Engineer: The target is a DUF4919 domain-containing protein from Janibacter, possibly just one domain of it, and the binder is a nanobody, numbered sequentially.

Target: MTEAHAQTLRELVTRYLTEQTPANLAALRHAVRSSGSFDPDVDLRGVIPLLEAGRHREALDAVHAKMPGAALNPLAHRLLAAAHEALGDDDAARREATLHTLSVASVLATGDGTQERPWSVLRVADEYDVMRAKGVTPRRQATRTVDGRVVDVHEVVDGPDVWFVLDPA

Starting nanobody: QVQLVESGGGLVQPGGSLRLSCAASGFTVGFADMYWVRQAPGKGPEWLSHMQALGDIAKYTDSVKGRFTISRDNAKNTLYLQMNSLKPDDTAVYYCVALPLSDPRVLYWGQGTQVTVSS

Folding the sequences together gives this model.
Amino acid sequence: MTEAHAQTLRELVTRYLTEQTPANLAALRHAVRSSGSFDPDVDLRGVIPLLEAGRHREALDAVHAKMPGAALNPLAHRLLAAAHEALGDDDAARREATLHTLSVASVLATGDGTQERPWSVLRVADEYDVMRAKGVTPRRQATRTVDGRVVDVHEVVDGPDVWFVLDPA
Amino acid sequence: QVQLVESGGGLVQPGGSLRLSCAASGFTVGFADMYWVRQAPGKGPEWLSHMQALGDIAKYTDSVKGRFTISRDNAKNTLYLQMNSLKPDDTAVYYCVALPLSDPRVLYWGQGTQVTVSS
Repeated sequence: MTEAHAQTLRELVTRYLTEQTPANLAALRHAVRSSGSFDPDVDLRGVIPLLEAGRHREALDAVHAKMPGAALNPLAHRLLAAAHEALGDDDAARREATLHTLSVASVLATGDGTQERPWSVLRVADEYDVMRAKGVTPRRQATRTVDGRVVDVHEVVDGPDVWFVLDPA
Repeated sequence: QVQLVESGGGLVQPGGSLRLSCAASGFTVGFADMYWVRQAPGKGPEWLSHMQALGDIAKYTDSVKGRFTISRDNAKNTLYLQMNSLKPDDTAVYYCVALPLSDPRVLYWGQGTQVTVSS
């Protein structure tokens, strides 16, 4: 059940980490979408106050309560890494930092962020996390329909617009 | 309730140094992407430096790389910009800008501090 889904997801994460192909990404994303905890509207910003207050174990618990559905959300892995680092668990912090990097790379591998080759994301929150990782500062978001597909367009500071599409099921 | 207050600007001779401070309230600087941005008269804003949330990674635009250093003091909730080898072209209003992790859709700007590099 939940434990079996978590084991399968860990295997798919390991496979994608080892060999970052479109097929392995698709399998991993399918497993994430199929989990009972998957929420396309996930919002982990409520974890930030816990970390600010030094409530690191509560922060871990709050993020883990969203797993496996929040897998590959870049902010989730950064929050886990920060909490583990503060608790002195350097091995876990390093693992989560690697997963943050993998999460971002997985989105970047789907395109180039242009209208013609938008980046594909599992969740809207991932758009903001990827832009943060790229050093791109969002200014204004608009949702548009292009060729029957719903896309998010971000006007950014000092650069061209950045385009995302939600990954189809 | 987010507030950013810059200080430390002033008049300095070419080749001189200044240290700008940005005192933050309403959020913790370590939990925000923090930037220094300058605007010279008649020009658009130039994004000089970026310090990432939840880490110590700093990036710089080419025009200031090697001369300017961004840093953060979490105990004082303050961001700094150490500016060395100042040139007349560095004359501008300097702004502290924050993008908190808790509110990734809103940029918060300070009021700015004037830096004038002149003989």

What does the site look like?

Analyst: The target's helices supply I48, E52, L75, R78, Y128 and R132, its loops add R45, T137 and P138, and a strand contributes R139. Every structure here is computed, and every outcome reflects a model's assessment of the interface rather than a measurement.

Engineer: What does S102I do? The binder's S102, in CDR3, only grazes the target's R45 and I48.

Analyst: It scores level with the starting design, which remains the baseline. Isoleucine rests against target L44, R45 and I48, but the binder's L101 trades I48 for L75, so the added packing may amount to a reshuffle.

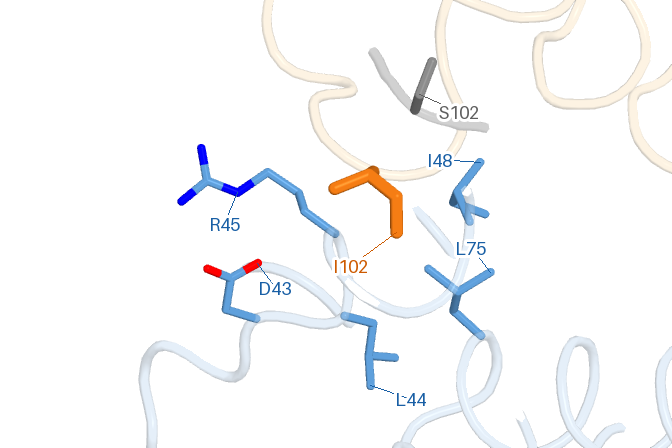
S102I near target L44, R45 and I48, with the old side chain gray, the new one orange and target residues blue. Only one of the repeated predictions is pictured each time, with dashes for its possible hydrogen bonds; the text goes by what most predictions agree on, which may be fewer bonds.

Engineer: And A58T in CDR2, where the alanine has no lasting contact with the target?

Analyst: Predicted affinity is essentially unchanged, and the baseline stays. Threonine makes no lasting contact either, probably because it sits too far away.

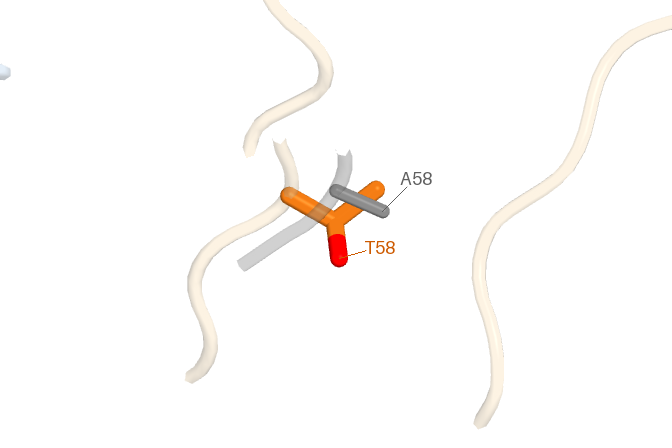
A58T, with no target residue near enough to draw.

Engineer: Take F27Y with F31W in CDR1. F27 brushes target E52, while F31 lies against I48, L51 and E52.

Analyst: This variant scores far below the baseline, and the model cannot place it reliably. Tryptophan may be too bulky against that helix, but the two substitutions cannot be judged separately.

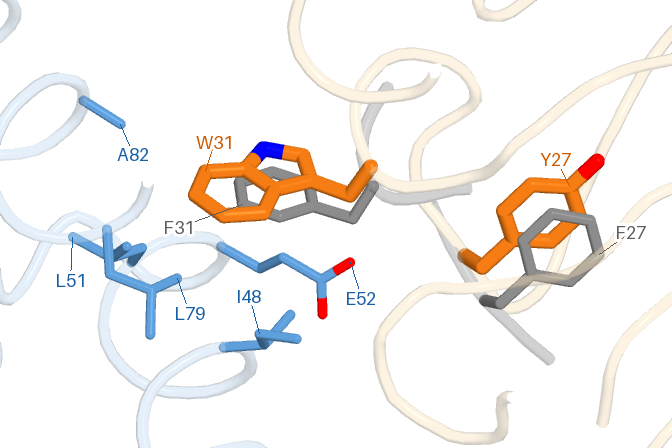
F27Y and F31W near target I48, L51 and E52.

Engineer: What about L99R in CDR3? The leucine just skims target T137 and P138.

Analyst: It is predicted to boost binding greatly and becomes the baseline. Arginine packs against target P138 and hydrogen-bonds to its backbone, while the binder's Y35 and W47 settle against T137. Some other CDR3 contacts lapse, but a long donor reaching a backbone carbonyl plausibly anchors the binder to this loop.

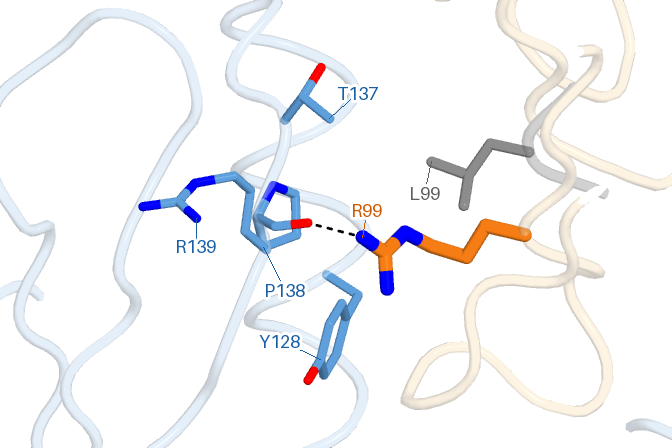
L99R beside target Y128, T137, P138 and R139.

Engineer: The binder's Y35, in CDR1, now leans on target T137. How does Y35W fare?

Analyst: Predicted affinity is lower, so tyrosine stays. Tryptophan both packs against T137 and hydrogen-bonds to it, yet the binder's P104 loses target Y128. The larger ring may nudge CDR3 out of place.

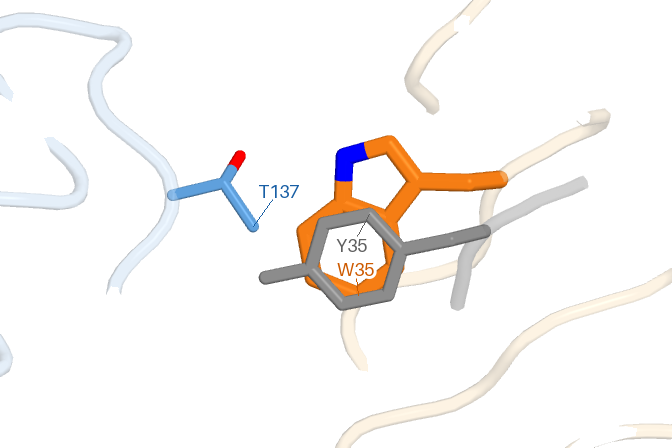
Y35W beside target T137.

Engineer: And Y35F, which removes only the hydroxyl from that tyrosine against target T137?

Analyst: It scores below the baseline. Phenylalanine hardly reaches T137, and the binder's R99 loses its backbone hydrogen bond and lies near target R132, a like charge. The hydroxyl may help organize this region.

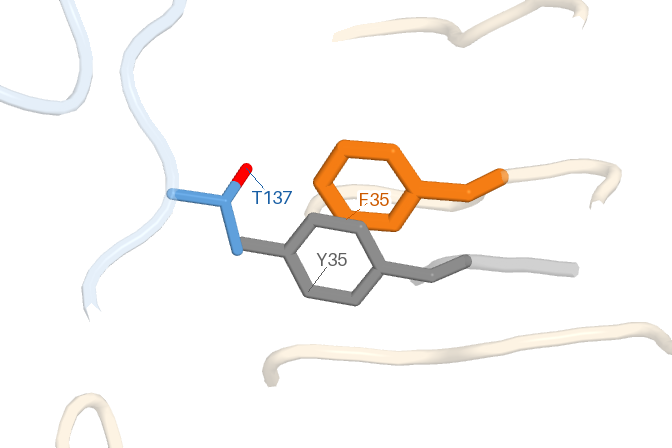
Y35F beside target T137.

Engineer: Consider L54I with L101F. In CDR2, L54 packs against target R78 and hydrogen-bonds to it through the backbone. In CDR3, L101 touches target I48 and L75.

Analyst: Together they are predicted to destabilize the complex and are dropped. I54 keeps the packing without the hydrogen bond, and F101 adds contact with target R132. The lost bond or the extra bulk could be responsible.

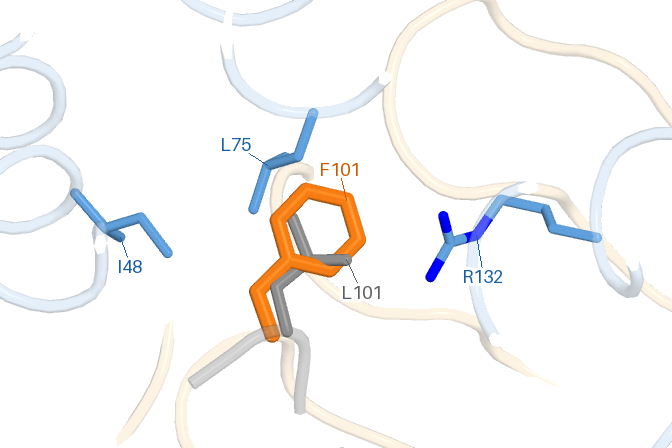
L101F among target I48, L75 and R132.

Engineer: What happens with S102A, now that the binder's serine rests on target R45?

Analyst: Predicted binding holds steady, as does the baseline. Alanine makes the same contact, which suggests the serine hydroxyl contributes little.

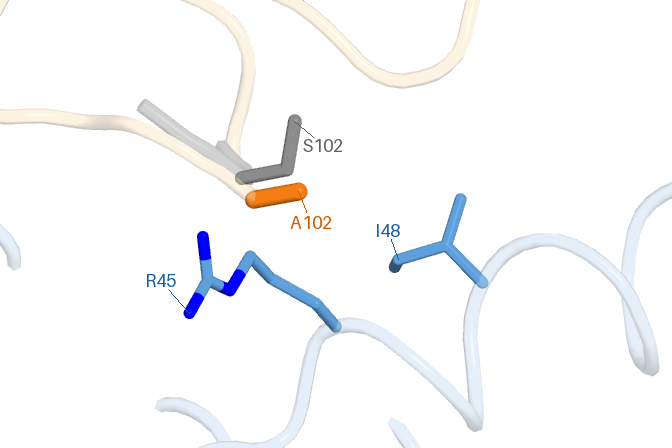
S102A near target R45 and I48.

Engineer: How about L54E with G55S in CDR2? L54 has its packing and backbone hydrogen bond with target R78, which G55 only brushes.

Analyst: The pair scores above the baseline and replaces it. E54 forms a salt bridge with R78, while S55 has no persistent contact. Charge pairing is the likely benefit, although serine could matter through loop shape, and CDR3 contacts shift as well.

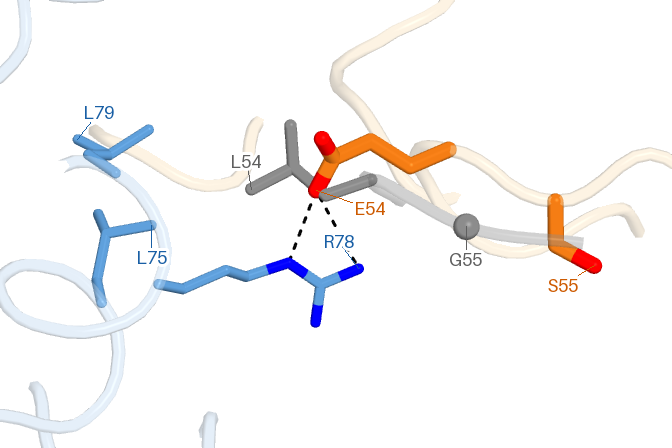
L54E and G55S near target L75, R78 and L79.

Engineer: In that design the binder's Y35 still sits against target T137. What does Y35V do?

Analyst: It is predicted to diminish binding, so it is not kept. Valine falls short of the target, and the binder's W47 also leaves T137, though its H50 gains a hydrogen bond there. With tryptophan and phenylalanine also scoring lower, the position seems to need both tyrosine's size and its hydroxyl.

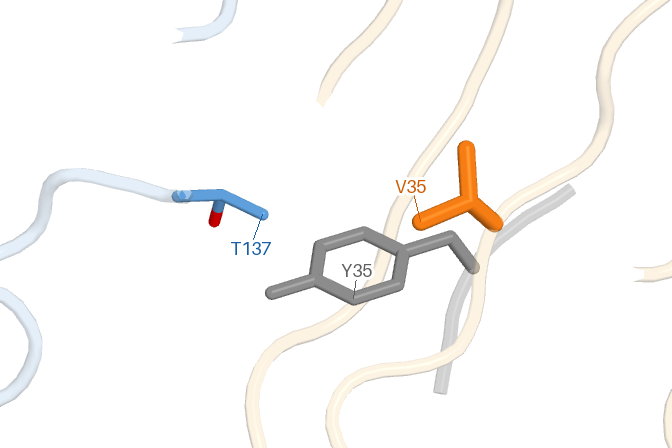
Y35V near target T137.

Engineer: And L107I in CDR3, where leucine lies against target R139?

Analyst: Predicted affinity is lower, and leucine stays. Isoleucine has no stable contact with the target. It branches closer to the backbone, which probably leaves it the wrong shape to reach R139.

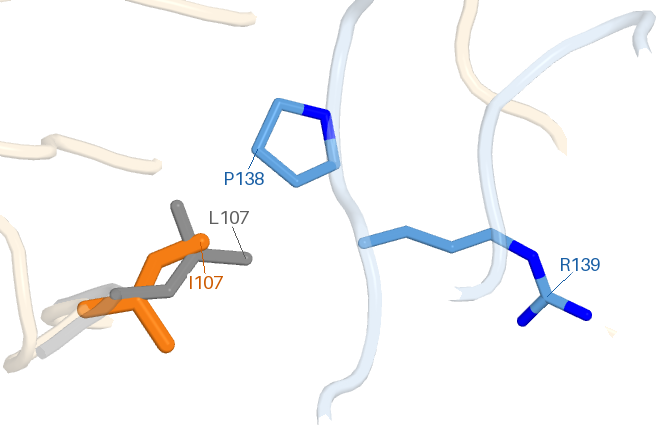
L107I near target P138 and R139.

Engineer: The binder's L101 now touches target L75 and R132. What about L101V?

Analyst: The variant scores about the same, leaving the baseline in place. Valine keeps both contacts, so a smaller aliphatic side chain appears sufficient.

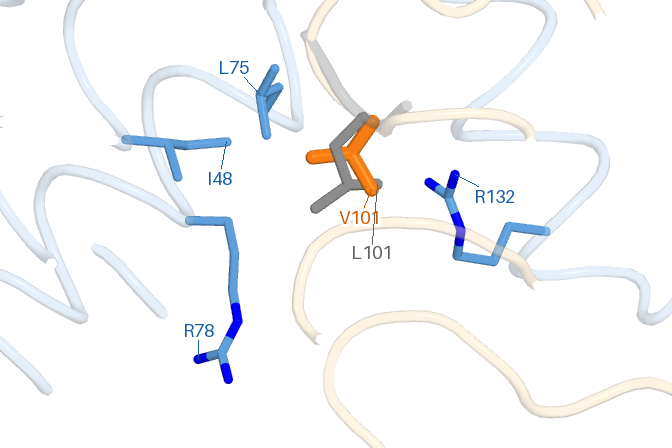
L101V among target I48, L75, R78 and R132.

Engineer: How does S102D compare, with the binder's serine still against target R45?

Analyst: It is predicted to stabilize the complex and is carried forward. Aspartate packs against target R45 and I48. Since isoleucine and alanine make no difference in earlier baselines, negative charge near the arginine is a plausible explanation, though no salt bridge from D102 is modelled.

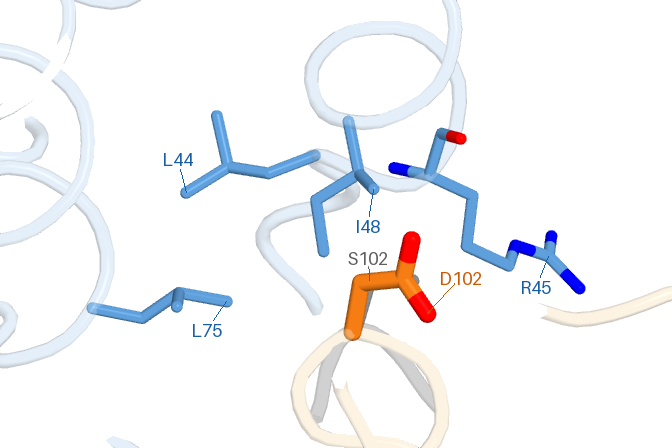
S102D near target L44, R45 and I48.

Engineer: Take F31L with Q52Y. The binder's F31 covers target I48 and E52. Its Q52, in CDR2, packs against target R132 and hydrogen-bonds to that residue's backbone.

Analyst: This combination scores below the baseline and is set aside. L31 retains only I48, and Y52 touches target R132 and G135 without the hydrogen bond. The binder's L101 also loses its packing. Either substitution might account for the decline.

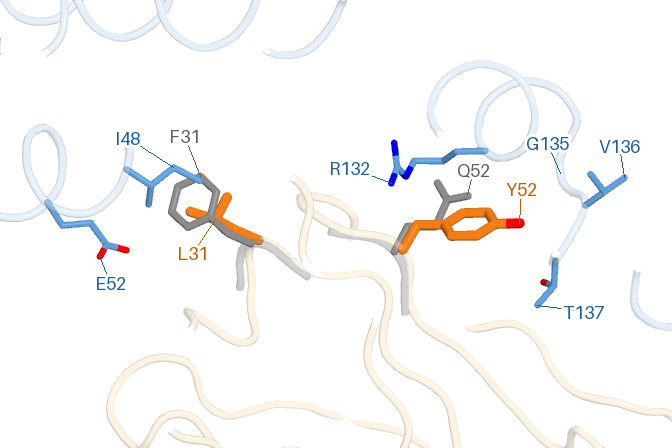
F31L and Q52Y near target I48, E52, R132 and G135.

Engineer: What does E54F do to the binder, given the glutamate's salt bridge with target R78?

Analyst: The prediction is for diminished binding, so glutamate stays. Phenylalanine packs against R78 but cannot pair with its charge. Because position 54 changes alone here, this supports the salt bridge as the useful part of the earlier L54E and G55S pair.

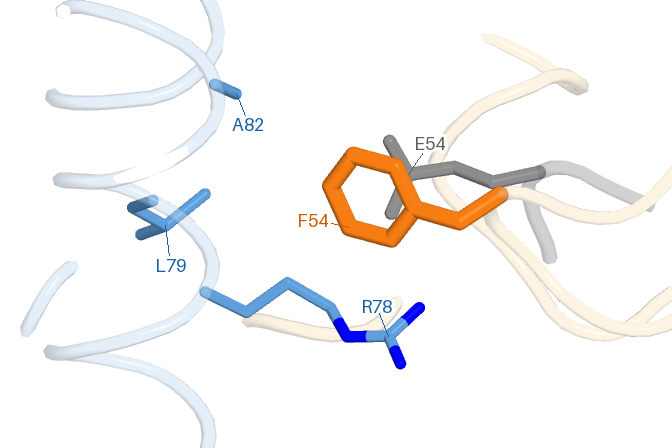
E54F near target R78, L79 and A82.

Engineer: Consider R99G with P104N in CDR3. R99 touches target Y128 and hydrogen-bonds to the backbone of P138, while P104 rests on target A125 and Y128.

Analyst: Predicted affinity is far lower, with no trustworthy binding pose, and neither is kept. Glycine removes the arginine's hydrogen bond, and both substitutions probably loosen the loop. Their separate shares are unknown.

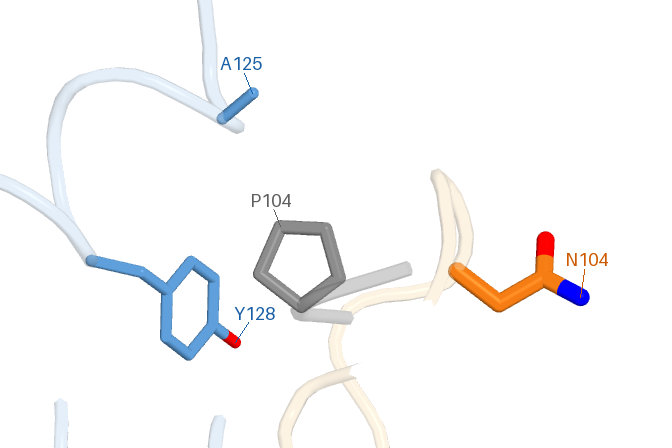
P104N near target A125 and Y128, with the variant overlaid on the baseline's pose.

Engineer: And F31L with L101F? The binder's F31 contacts target I48 and E52, and its L101 contacts L75 and R132.

Analyst: The pair is predicted to destabilize the complex severely, so the baseline holds. L31 loses E52, and F101 swaps L75 for target R78. Even a new salt bridge from the binder's D103 to target R45 does not compensate. Disturbing both hydrophobic contacts may unseat the binder, though neither substitution appears on its own.

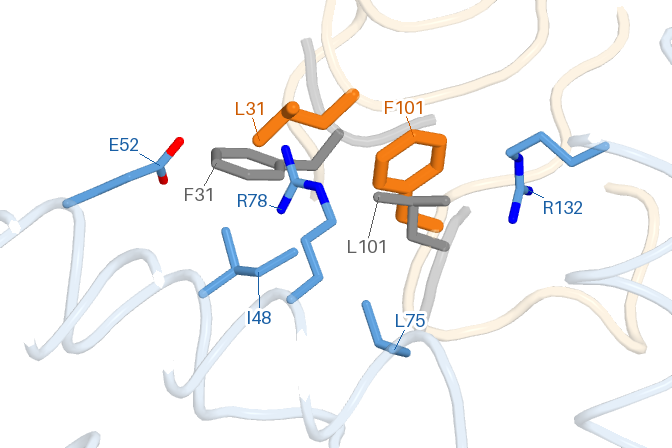
F31L and L101F near target I48, E52, L75, R78 and R132.

Engineer: What about D33W in CDR1, where aspartate forms a salt bridge with target R132?

Analyst: It scores below the baseline. Tryptophan spreads across target Y128, R132, T137 and P138, but the salt bridge goes, along with the binder's R99 hydrogen bond and W47 packing. Broader contact apparently cannot replace those specific interactions.

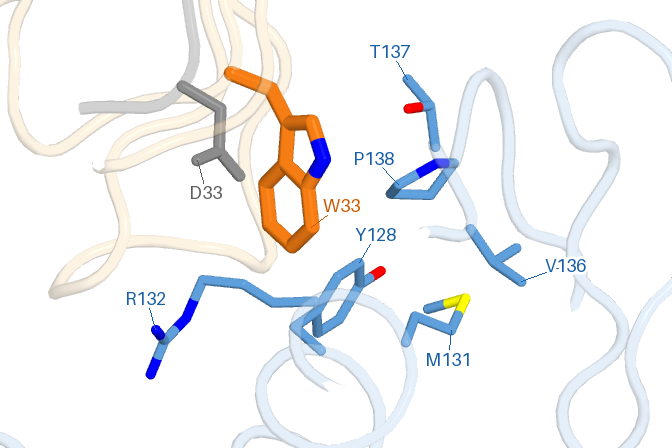
D33W among target Y128, R132, T137 and P138.

Engineer: Which design comes out best overall?

Analyst: The one carrying L54E, G55S, L99R and S102D. It scores far above the start, and its interface is modelled with confidence.

Final nanobody: QVQLVESGGGLVQPGGSLRLSCAASGFTVGFADMYWVRQAPGKGPEWLSHMQAESDIAKYTDSVKGRFTISRDNAKNTLYLQMNSLKPDDTAVYYCVARPLDDPRVLYWGQGTQVTVSS

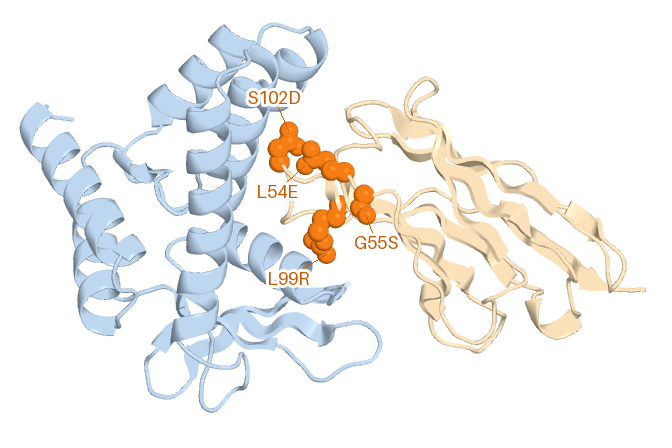
The final complex, with the target pale blue, the binder pale orange and the substituted side chains as orange spheres.

Engineer: So what does this target want from a binder?

Analyst: The predictions favor acidic side chains facing the target's arginines: D33 at R132, E54 at R78 and D102 near R45. They also favor arginine at binder position 99, reaching the backbone of target P138 and giving the largest predicted gain. Around these, they support tyrosine at 35 against target T137, leucine at 107 against R139, and leucine or valine at 101 against L75. The binder's F31, Q52 and P104 look worth keeping, though that evidence comes only from paired substitutions.

They argue against trading a salt bridge for an aromatic ring, altering Y35 or moving the branch point at 107. Extra packing alone is a poor guide here, since the modelled gains accompany well-placed charges and hydrogen bonds.